# Mutating a minibinder against Endonuclease III

The target is Endonuclease III from Sulfolobaceae.

Target sequence: MTSYVLLIECKTDVIVRTKCREFFIRKGFYAYVGSCGRSCSKRISRHLNRSKNKYHWHIDYLTTVCEPIAVFVMKCVKEKELASLLSENNAYVEKFGSSDDRNVKSHLFIVSDLQKLCSTICDKSRE

Starting binder: MKPTKRLFEALKKVVDSFMKENGEDPESFELEPVKKFDRHGFLLRAFNEDDEWIYIILRPRKGKDDEFNRELVRELVEDFIESFVRSRRQ

This is the structural model for those sequences.
């Protein structure tokens, strides 16, 4: 039960085309919420790789054109809880990575204030 | 390109200053240069009872601009440390 926040910088406006959708991503910072599944090392390594043999998630497409700059790893936090928390405090890219999460409209959030992102994440740990 | 000794020492000074100013145990944070996930960067570990928080700051991908944004890294480290210390005092 380990979740993460992947901080991504898009230095230009980009278009992310998946099989079913087209996302217009403006220049800026973004936070993607995910979970490690069986291996944090494998999951995070996949997101940080430039080349992928097969695309499984929307984030696979985004990390090809934008740069991951940091990963915040949290134990004992469920992915959907973390996504709900960020959705309360941040604008988001609608329908990005949320097809199986009906409580939120996105797992990709627009970050306008890095301090606020850090405080939101740290406050979730509560203690 | 690997993290420079100068940047690491600057970041360590930031971490140490924050810990001293906030009366925190220096062992609550560990900053080290790392090579993880086919990238070079810095690993900042923060300890909260039985849990370990990991914050990995990554260099740009190979074949991108060589410039490593030192100011962004400093800001991220400062913001995280400040937020973590504040959350522990609640």
């Amino acid at each position: 039960m380990t979740s993460y926040v992947l901080l991504i910088e898009c230095k230009t406006d980009v278009i992310v085309r998946t099989k079913c959708r087209e996302f217009f991503i403006r220049k800026g910072f973004y936070a993607y919420v995910g979970s490690c599944g069986r291996s944090c090392s494998k999951r995070i390594s996949r997101h940080l790789n430039r080349s992928k043999n097969k695309y499984h998630w929307h984030i696979d497409y985004l990390t090809t054109v934008c740069e991951p700059i940091a990963v915040f790893v949290m134990k004992c936090v469920k992915e959907k809880e973390l996504a709900s928390l960020l959705s309360e405090n941040n604008a988001y890219v609608e329908k990005f990575g949320s097809s199986d999460d009906r409580n939120v409209k996105s797992h990709l959030f627009i970050v306008s204030d890095l301090q606020k992102l850090c405080s939101t994440i740290c406050d979730k740990s509560r203690e | 390109m690997k993290p420079t000794k100068r940047l690491f020492e600057a970041l360590k000074k930031v971490v140490d200053s924050f810990m001293k100013e906030n009366g925190e145990d220096p062992e609550s944070f560990e900053l080290e240069p790392v090579k993880k996930f086919d990238r070079h960067g810095f690993l900042l570990r923060a300890f909260n009872e039985d849990d370990e928080w990991i914050y990995i700051i990554l260099r740009p991908r190979k074949g991108k601009d060589d410039e490593f944004n030192r100011e962004l890294v400093r800001e991220l480290v400062e913001d995280f440390i400040e937020s973590f210390v504040r959350s522990r005092r609640q």

All structures and binding effects here are model predictions, and experiments could show something different.

## Step 1: S83G

The predicted effect of S83G on binding is detrimental. In the parent, which for now is the starting binder, S83 sits on helix 2. It rests against target C118, S119 and C122 and hydrogen bonds to the backbone of S119. The glycine variant has no reliable binding pose, perhaps because glycine removes the hydroxyl and tends to loosen helices.

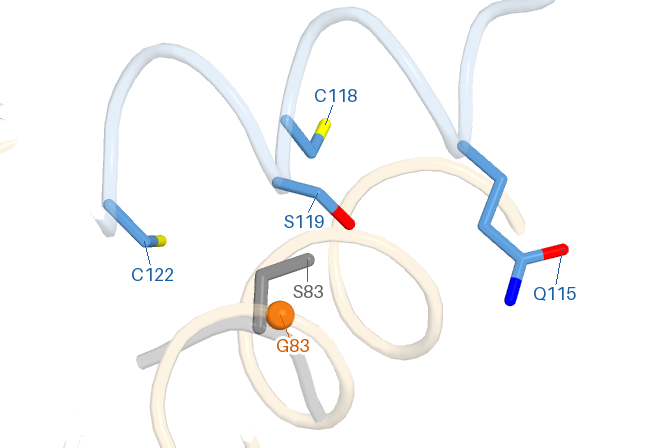
S83G beside target Q115, C118, S119 and C122, with the old side chain in gray, the new one in orange and target residues in blue. Only one of the repeated predictions is pictured each time, with dashes for its possible hydrogen bonds; a bond that most other predictions lack is treated as absent in the text.

## Step 2: L58R/S87N

Binding after L58R/S87N is predicted to be much weaker. Binder L58, on strand 3, touches target L48 and I69 and pairs with the I69 backbone, while binder S87, on helix 2, meets target C122. The variant cannot be placed with confidence. A charge among those hydrophobic neighbors is a plausible cost, but either mutation could be responsible.

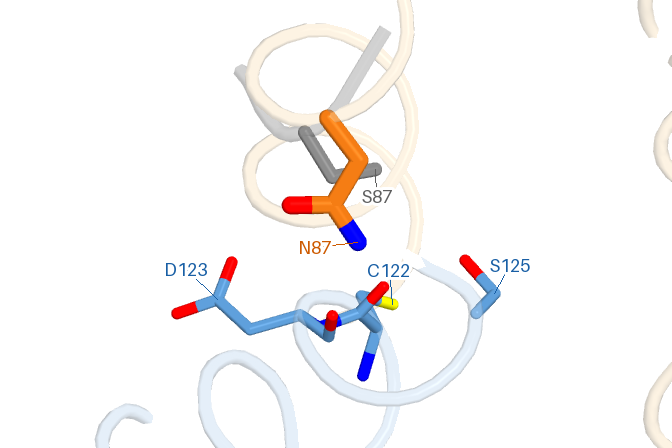
S87N overlaid on the parent's pose, near target C122, D123 and S125.

## Step 3: F80I/R86Y

Should F80I/R86Y be adopted, the target is expected to be held far more weakly. Both positions are on binder helix 2, where F80 lies against target F72 and C122 and R86 has no lasting contact. No convincing complex emerges. Losing the aromatic ring is the likelier cause, though this step does not separate the two mutations.

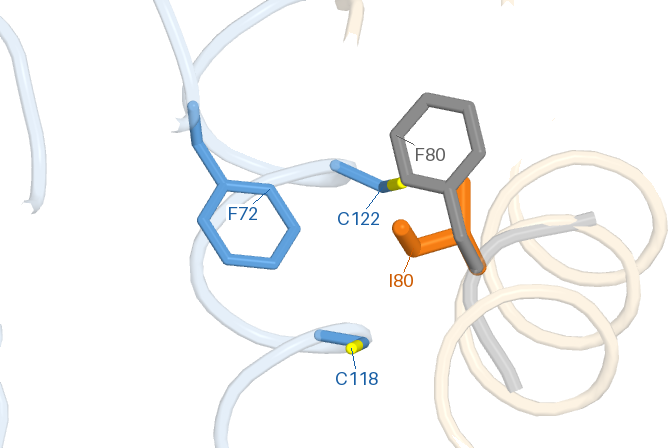
F80I with target F72, C118 and C122.

## Step 4: N48F

When N48F is modeled, the complex is strongly destabilized. N48, on binder strand 2, only grazes target S125, yet the variant has no dependable pose. So faint a contact does not explain the loss, although a large, wholly nonpolar ring may suit this spot poorly.

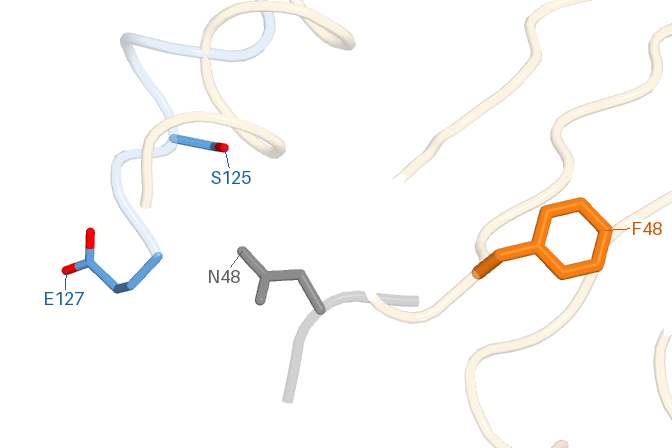
N48F overlaid on the parent's pose, near target S125 and E127.

## Step 5: L58Y

When it comes to L58Y, predicted binding gets worse. The parent's leucine nestles against target L48 and I69, right where the two proteins' strands pair. With tyrosine, the binder's placement becomes uncertain. Like the arginine tried earlier, it is larger and more polar than leucine, which may disturb that fit.

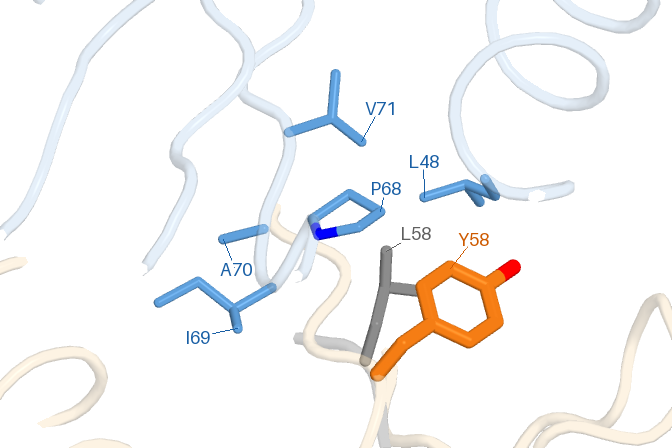
L58Y with target L48, P68, I69, A70 and V71.

## Step 6: R61T

Predicted affinity for the R61T variant goes down. R61, in a binder loop, leans on target R50 despite their shared positive charge. Removing that repulsion might seem helpful, but the threonine variant finds no well-defined pose. The packing offered by the long arginine may outweigh its electrostatic cost.

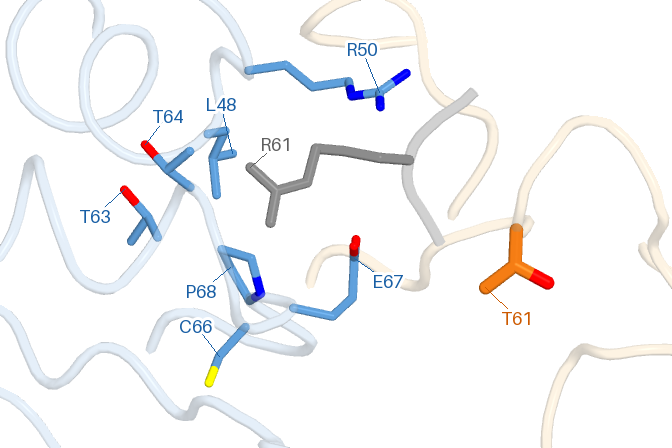
R61T overlaid on the parent's pose, with target residues including L48, R50, E67 and P68.

## Step 7: I56F/L76I

The computed effect of I56F/L76I on binding is severely detrimental. I56, on binder strand 3, pairs with the backbone of target V71, and L76, on binder helix 2, touches target L7 and L114. The variant gives no trustworthy pose. Both replacements are still hydrophobic, which suggests that shape matters in at least one of these places.

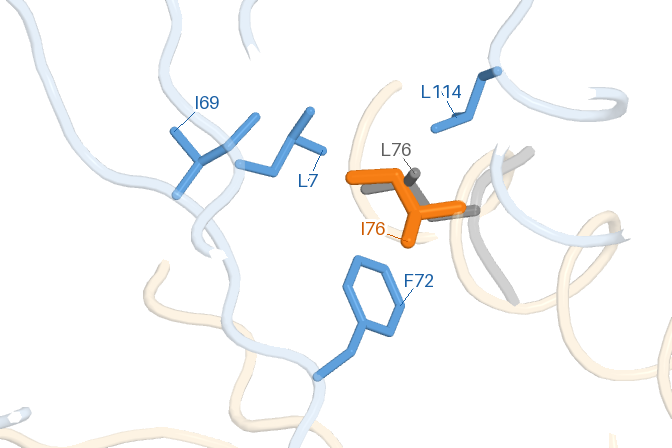
L76I with target L7, I69, F72 and L114.

## Step 8: R39E/F68Y

Binding after R39E/F68Y is predicted to be stronger, and this variant becomes the parent. Binder loop residue R39 forms a salt bridge with target E67 and hydrogen bonds to the backbone of target L48 and P68, whereas E39 keeps no regular contact. On binder helix 2 the reverse happens: F68 has no consistent partner, but Y68 lies against target E9 and hydrogen bonds to it. A tyrosine hydroxyl is a good donor for a carboxylate.

Binder strand 3 also appears to slide by one residue. The backbone bond to target V73 passes from I54 to Y55, contact with target M74 passes from W53 to I54, and Y55 trades target F72 for V73. Neither mutation can be credited alone.

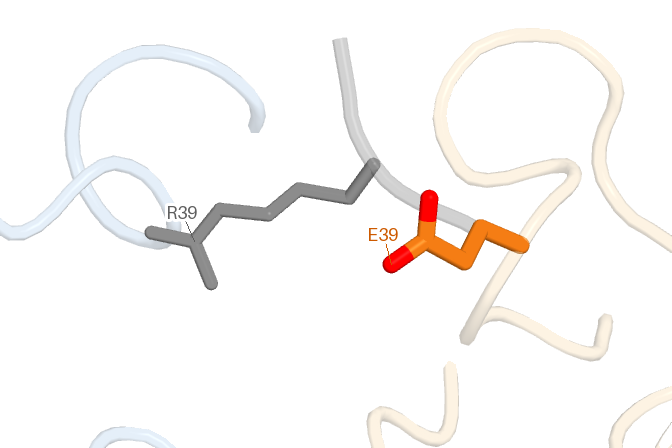
R39E with the previous binder overlaid on the new pose and no target residue near enough to draw.

## Step 9: Q90N

Should Q90N be adopted, the target is expected to be held about as tightly. The binder's C-terminal glutamine only brushes target R126, and the shorter asparagine makes no sustained contact, so little seems to be at stake. The parent keeps Q90.

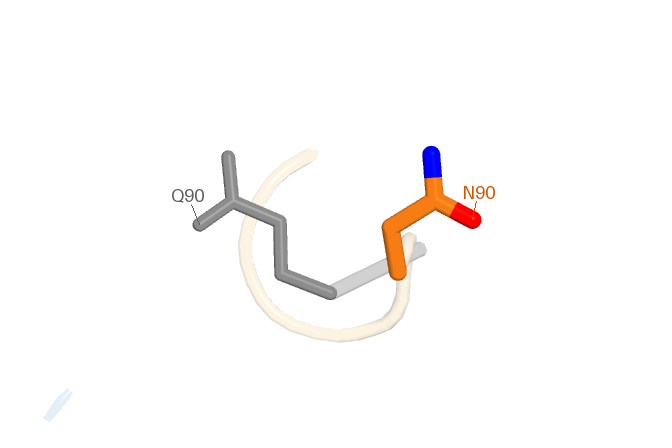
Q90N, with no target residue near enough to draw.

## Step 10: G63S

When G63S is modeled, the complex is stabilized, and the mutation joins the parent. G63, in a binder loop, has no persistent contact, and serine only just reaches target K11. Elsewhere, binder R59 gains a hydrogen bond to the backbone of target L48, and binder R88 settles against target R126. The benefit may be indirect, with serine restricting a flexible loop.

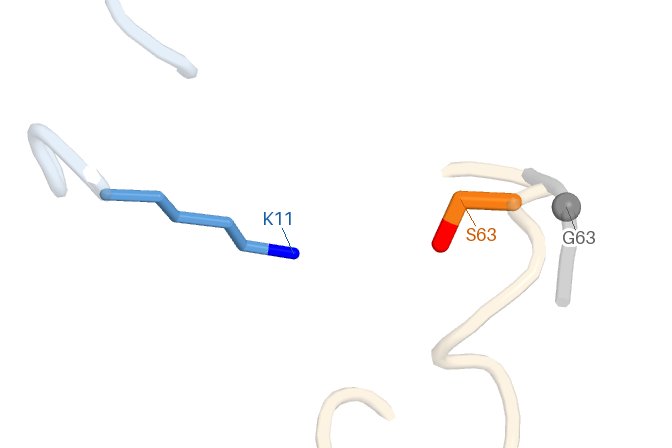
G63S beside target K11.

## Step 11: F80L

With F80L, predicted binding gets much worse. The binder's phenylalanine sits against target F72 and C122, and the leucine variant cannot be docked reliably. Together with the variant carrying F80I, this suggests that the site needs a broad aromatic ring, which a smaller aliphatic side chain cannot replace.

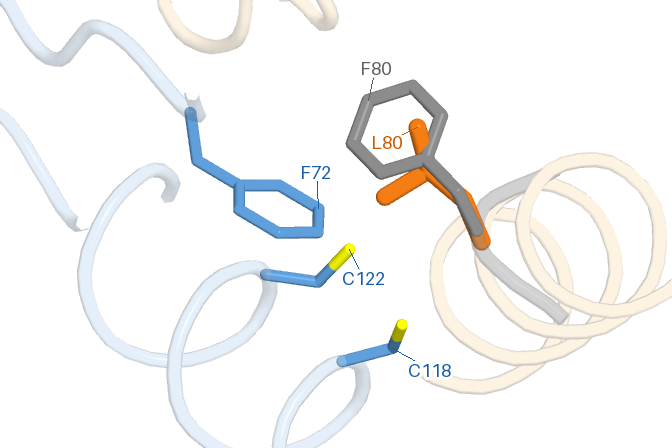
F80L with target F72, C118 and C122.

## Step 12: D79L

Predicted affinity for the D79L variant stays about the same. On binder helix 2, D79 touches target Q115 and C118. Leucine keeps both and also reaches target L114, but the added hydrophobic contact brings no clear benefit. The parent keeps D79.

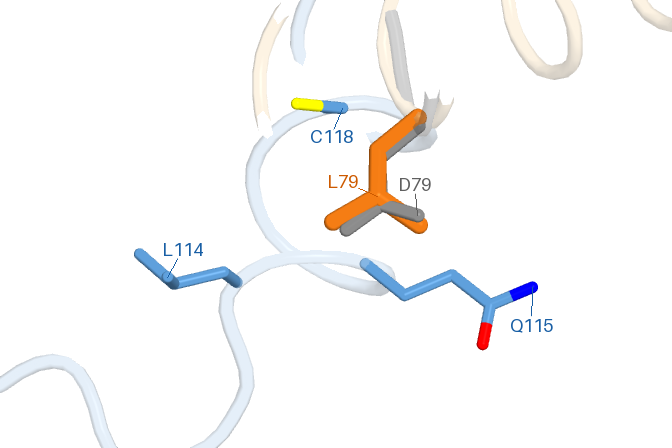
D79L with target L114, Q115 and C118.

## Step 13: E52N/Y55L

The predicted effect of E52N/Y55L on binding is unfavorable. On binder strand 3, position 52 swaps a glancing contact with target S125 for one with target K75. Y55 lies against target V73 and pairs with its backbone, while L55 touches target F72 instead. Binder F37 also loses target S45, and binder R88 loses target R126. Weaker strand pairing may be the cause, though neither mutation is tested alone.

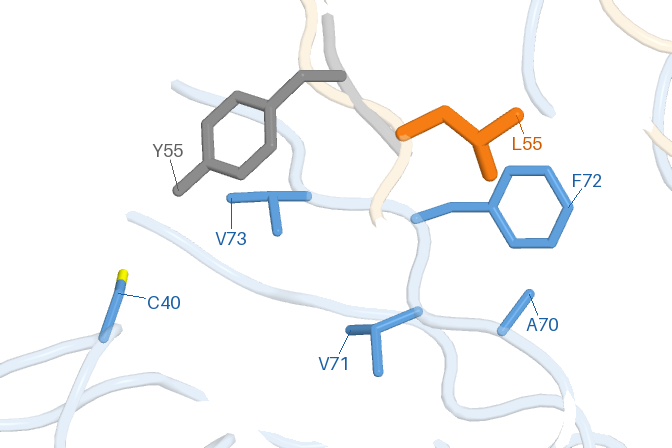
Y55L with target C40, A70, V71, F72 and V73.

## Step 14: R61K

Binding after R61K is predicted to be weaker. In the current parent, R61 forms a salt bridge with target E67. Lysine keeps the charge but holds no stable contact. Binder I54, R59 and R88 also lose their links to target S125, L48 and R126, respectively. Since threonine fares poorly too, arginine's reach and broad, flat tip may be what count.

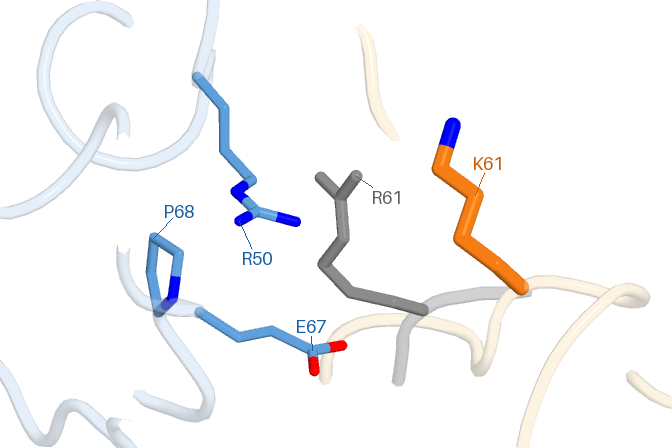
R61K with target R50, E67 and P68.

## Step 15: I54L/S87N

Should I54L/S87N be adopted, the target is expected to be held much more weakly. On binder strand 3, I54 touches target M74 and S125, while leucine keeps only S125. On helix 2, S87N trades contact with target C122 for hydrogen bonds to target D123 and, through backbone, R126. Binder R88 slips off R126. The new polar bonds apparently fail to repay the lost packing, but the cost cannot be assigned to either mutation.

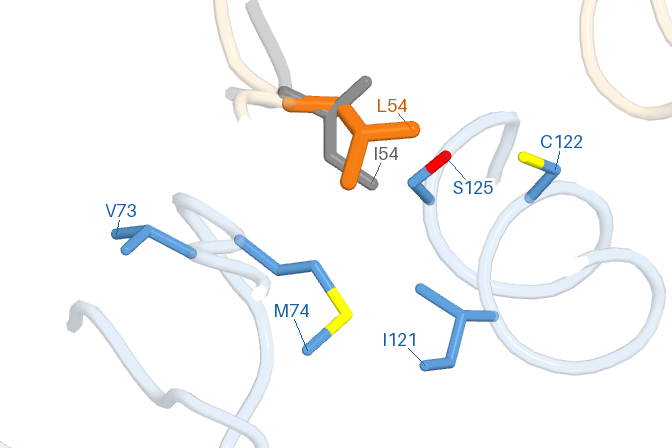
I54L with target V73, M74, I121, C122 and S125.

## Step 16: S83V

When S83V is modeled, the complex is greatly destabilized. The binder's serine fits against target C118, S119 and C122, and with valine no clear pose remains. Like glycine, valine lacks a hydroxyl to offer the S119 backbone, and its branched side chain may also crowd the target helix.

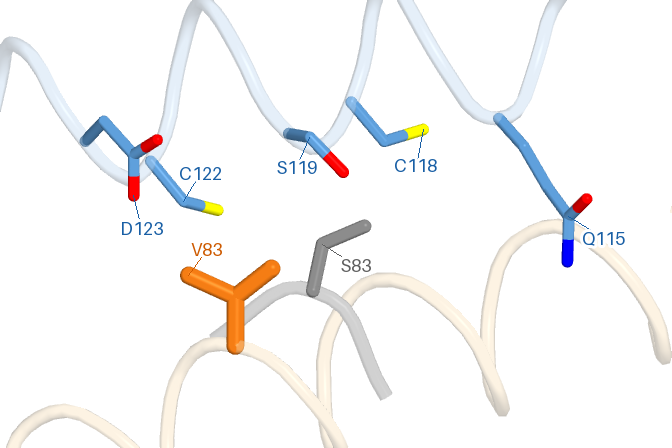
S83V with target Q115, C118, S119, C122 and D123.

## Step 17: N48H

As for N48H, predicted binding gets better, and the mutation is carried forward. In this parent, N48 on strand 2 has no regular target contact, and histidine only skims target R126, so contacts explain little. Given the result with phenylalanine on an earlier parent, a smaller, polar ring may be easier to accommodate.

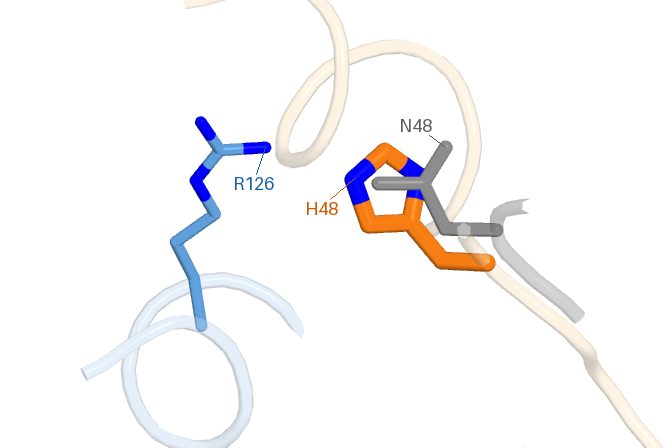
N48H beside target R126.

## Step 18: I57Q

Predicted affinity for the I57Q variant goes down, so the parent keeps I57. This strand 3 position retains its backbone bond to target V71, but the side chain moves from target I44 to L48. Binder F37 also loses target I44, and binder I54 loses target C122. New contacts from binder I56 to target A70 and binder R59 to target R50 do not appear to compensate. A polar amide is probably a poor partner for this hydrophobic patch.

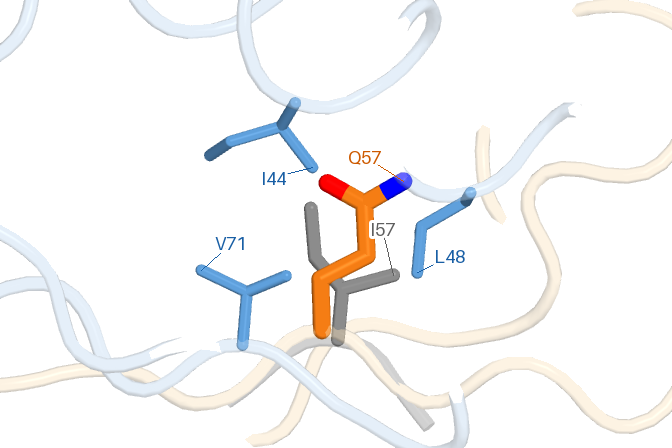
I57Q with target I44, L48 and V71.

## The final design: R39E/N48H/G63S/F68Y

The best design comes from step 17. Its modeled interface is confident, and it is predicted to bind far better than the starting binder.

Final sequence: MKPTKRLFEALKKVVDSFMKENGEDPESFELEPVKKFDEHGFLLRAFHEDDEWIYIILRPRKSKDDEYNRELVRELVEDFIESFVRSRRQ

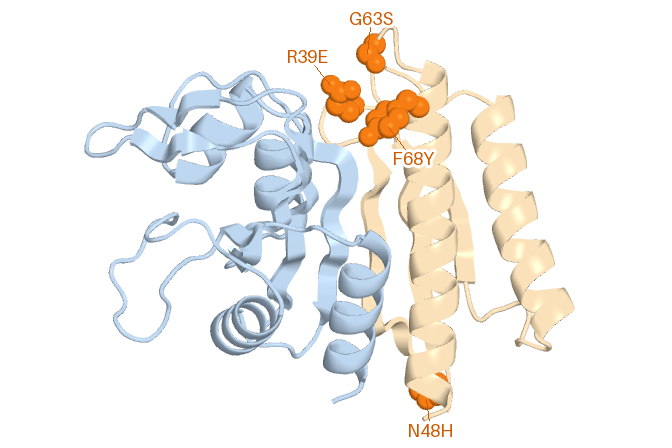
The whole final complex, with the target in pale blue, the binder in pale orange and side chains that differ from the start as orange spheres.

## What this target wants

The predictions favor a binder strand that pairs with the target's strand, with binder W53, Y55, I57 and R59 bonded to the backbones of target K75, V73, V71 and I69. Side chains matter here too, with hydrophobic I57 and nearby F37 covering target I44, and binder I54 meeting target M74.

Along the binder helix, they favor aromatic F80 against target F72 and C122, and the small, hydroxyl-bearing S83 against target S119. Binder L72 and L76 cover neighboring hydrophobic surface. Around the edges, they favor arginine at binder position 61, serine at 63 and histidine at 48, along with the combination of E39 and a Y68 that hydrogen bonds to target E9.

The predictions argue against shrinking F80, removing the S83 hydroxyl, making position 57 polar or placing phenylalanine at 48. Larger, more polar residues at 58 are also disfavored, at least in the starting strand alignment. Even mild-looking swaps such as F80L and R61K are best avoided, since matching hydrophobicity or charge alone does not preserve the modeled fit.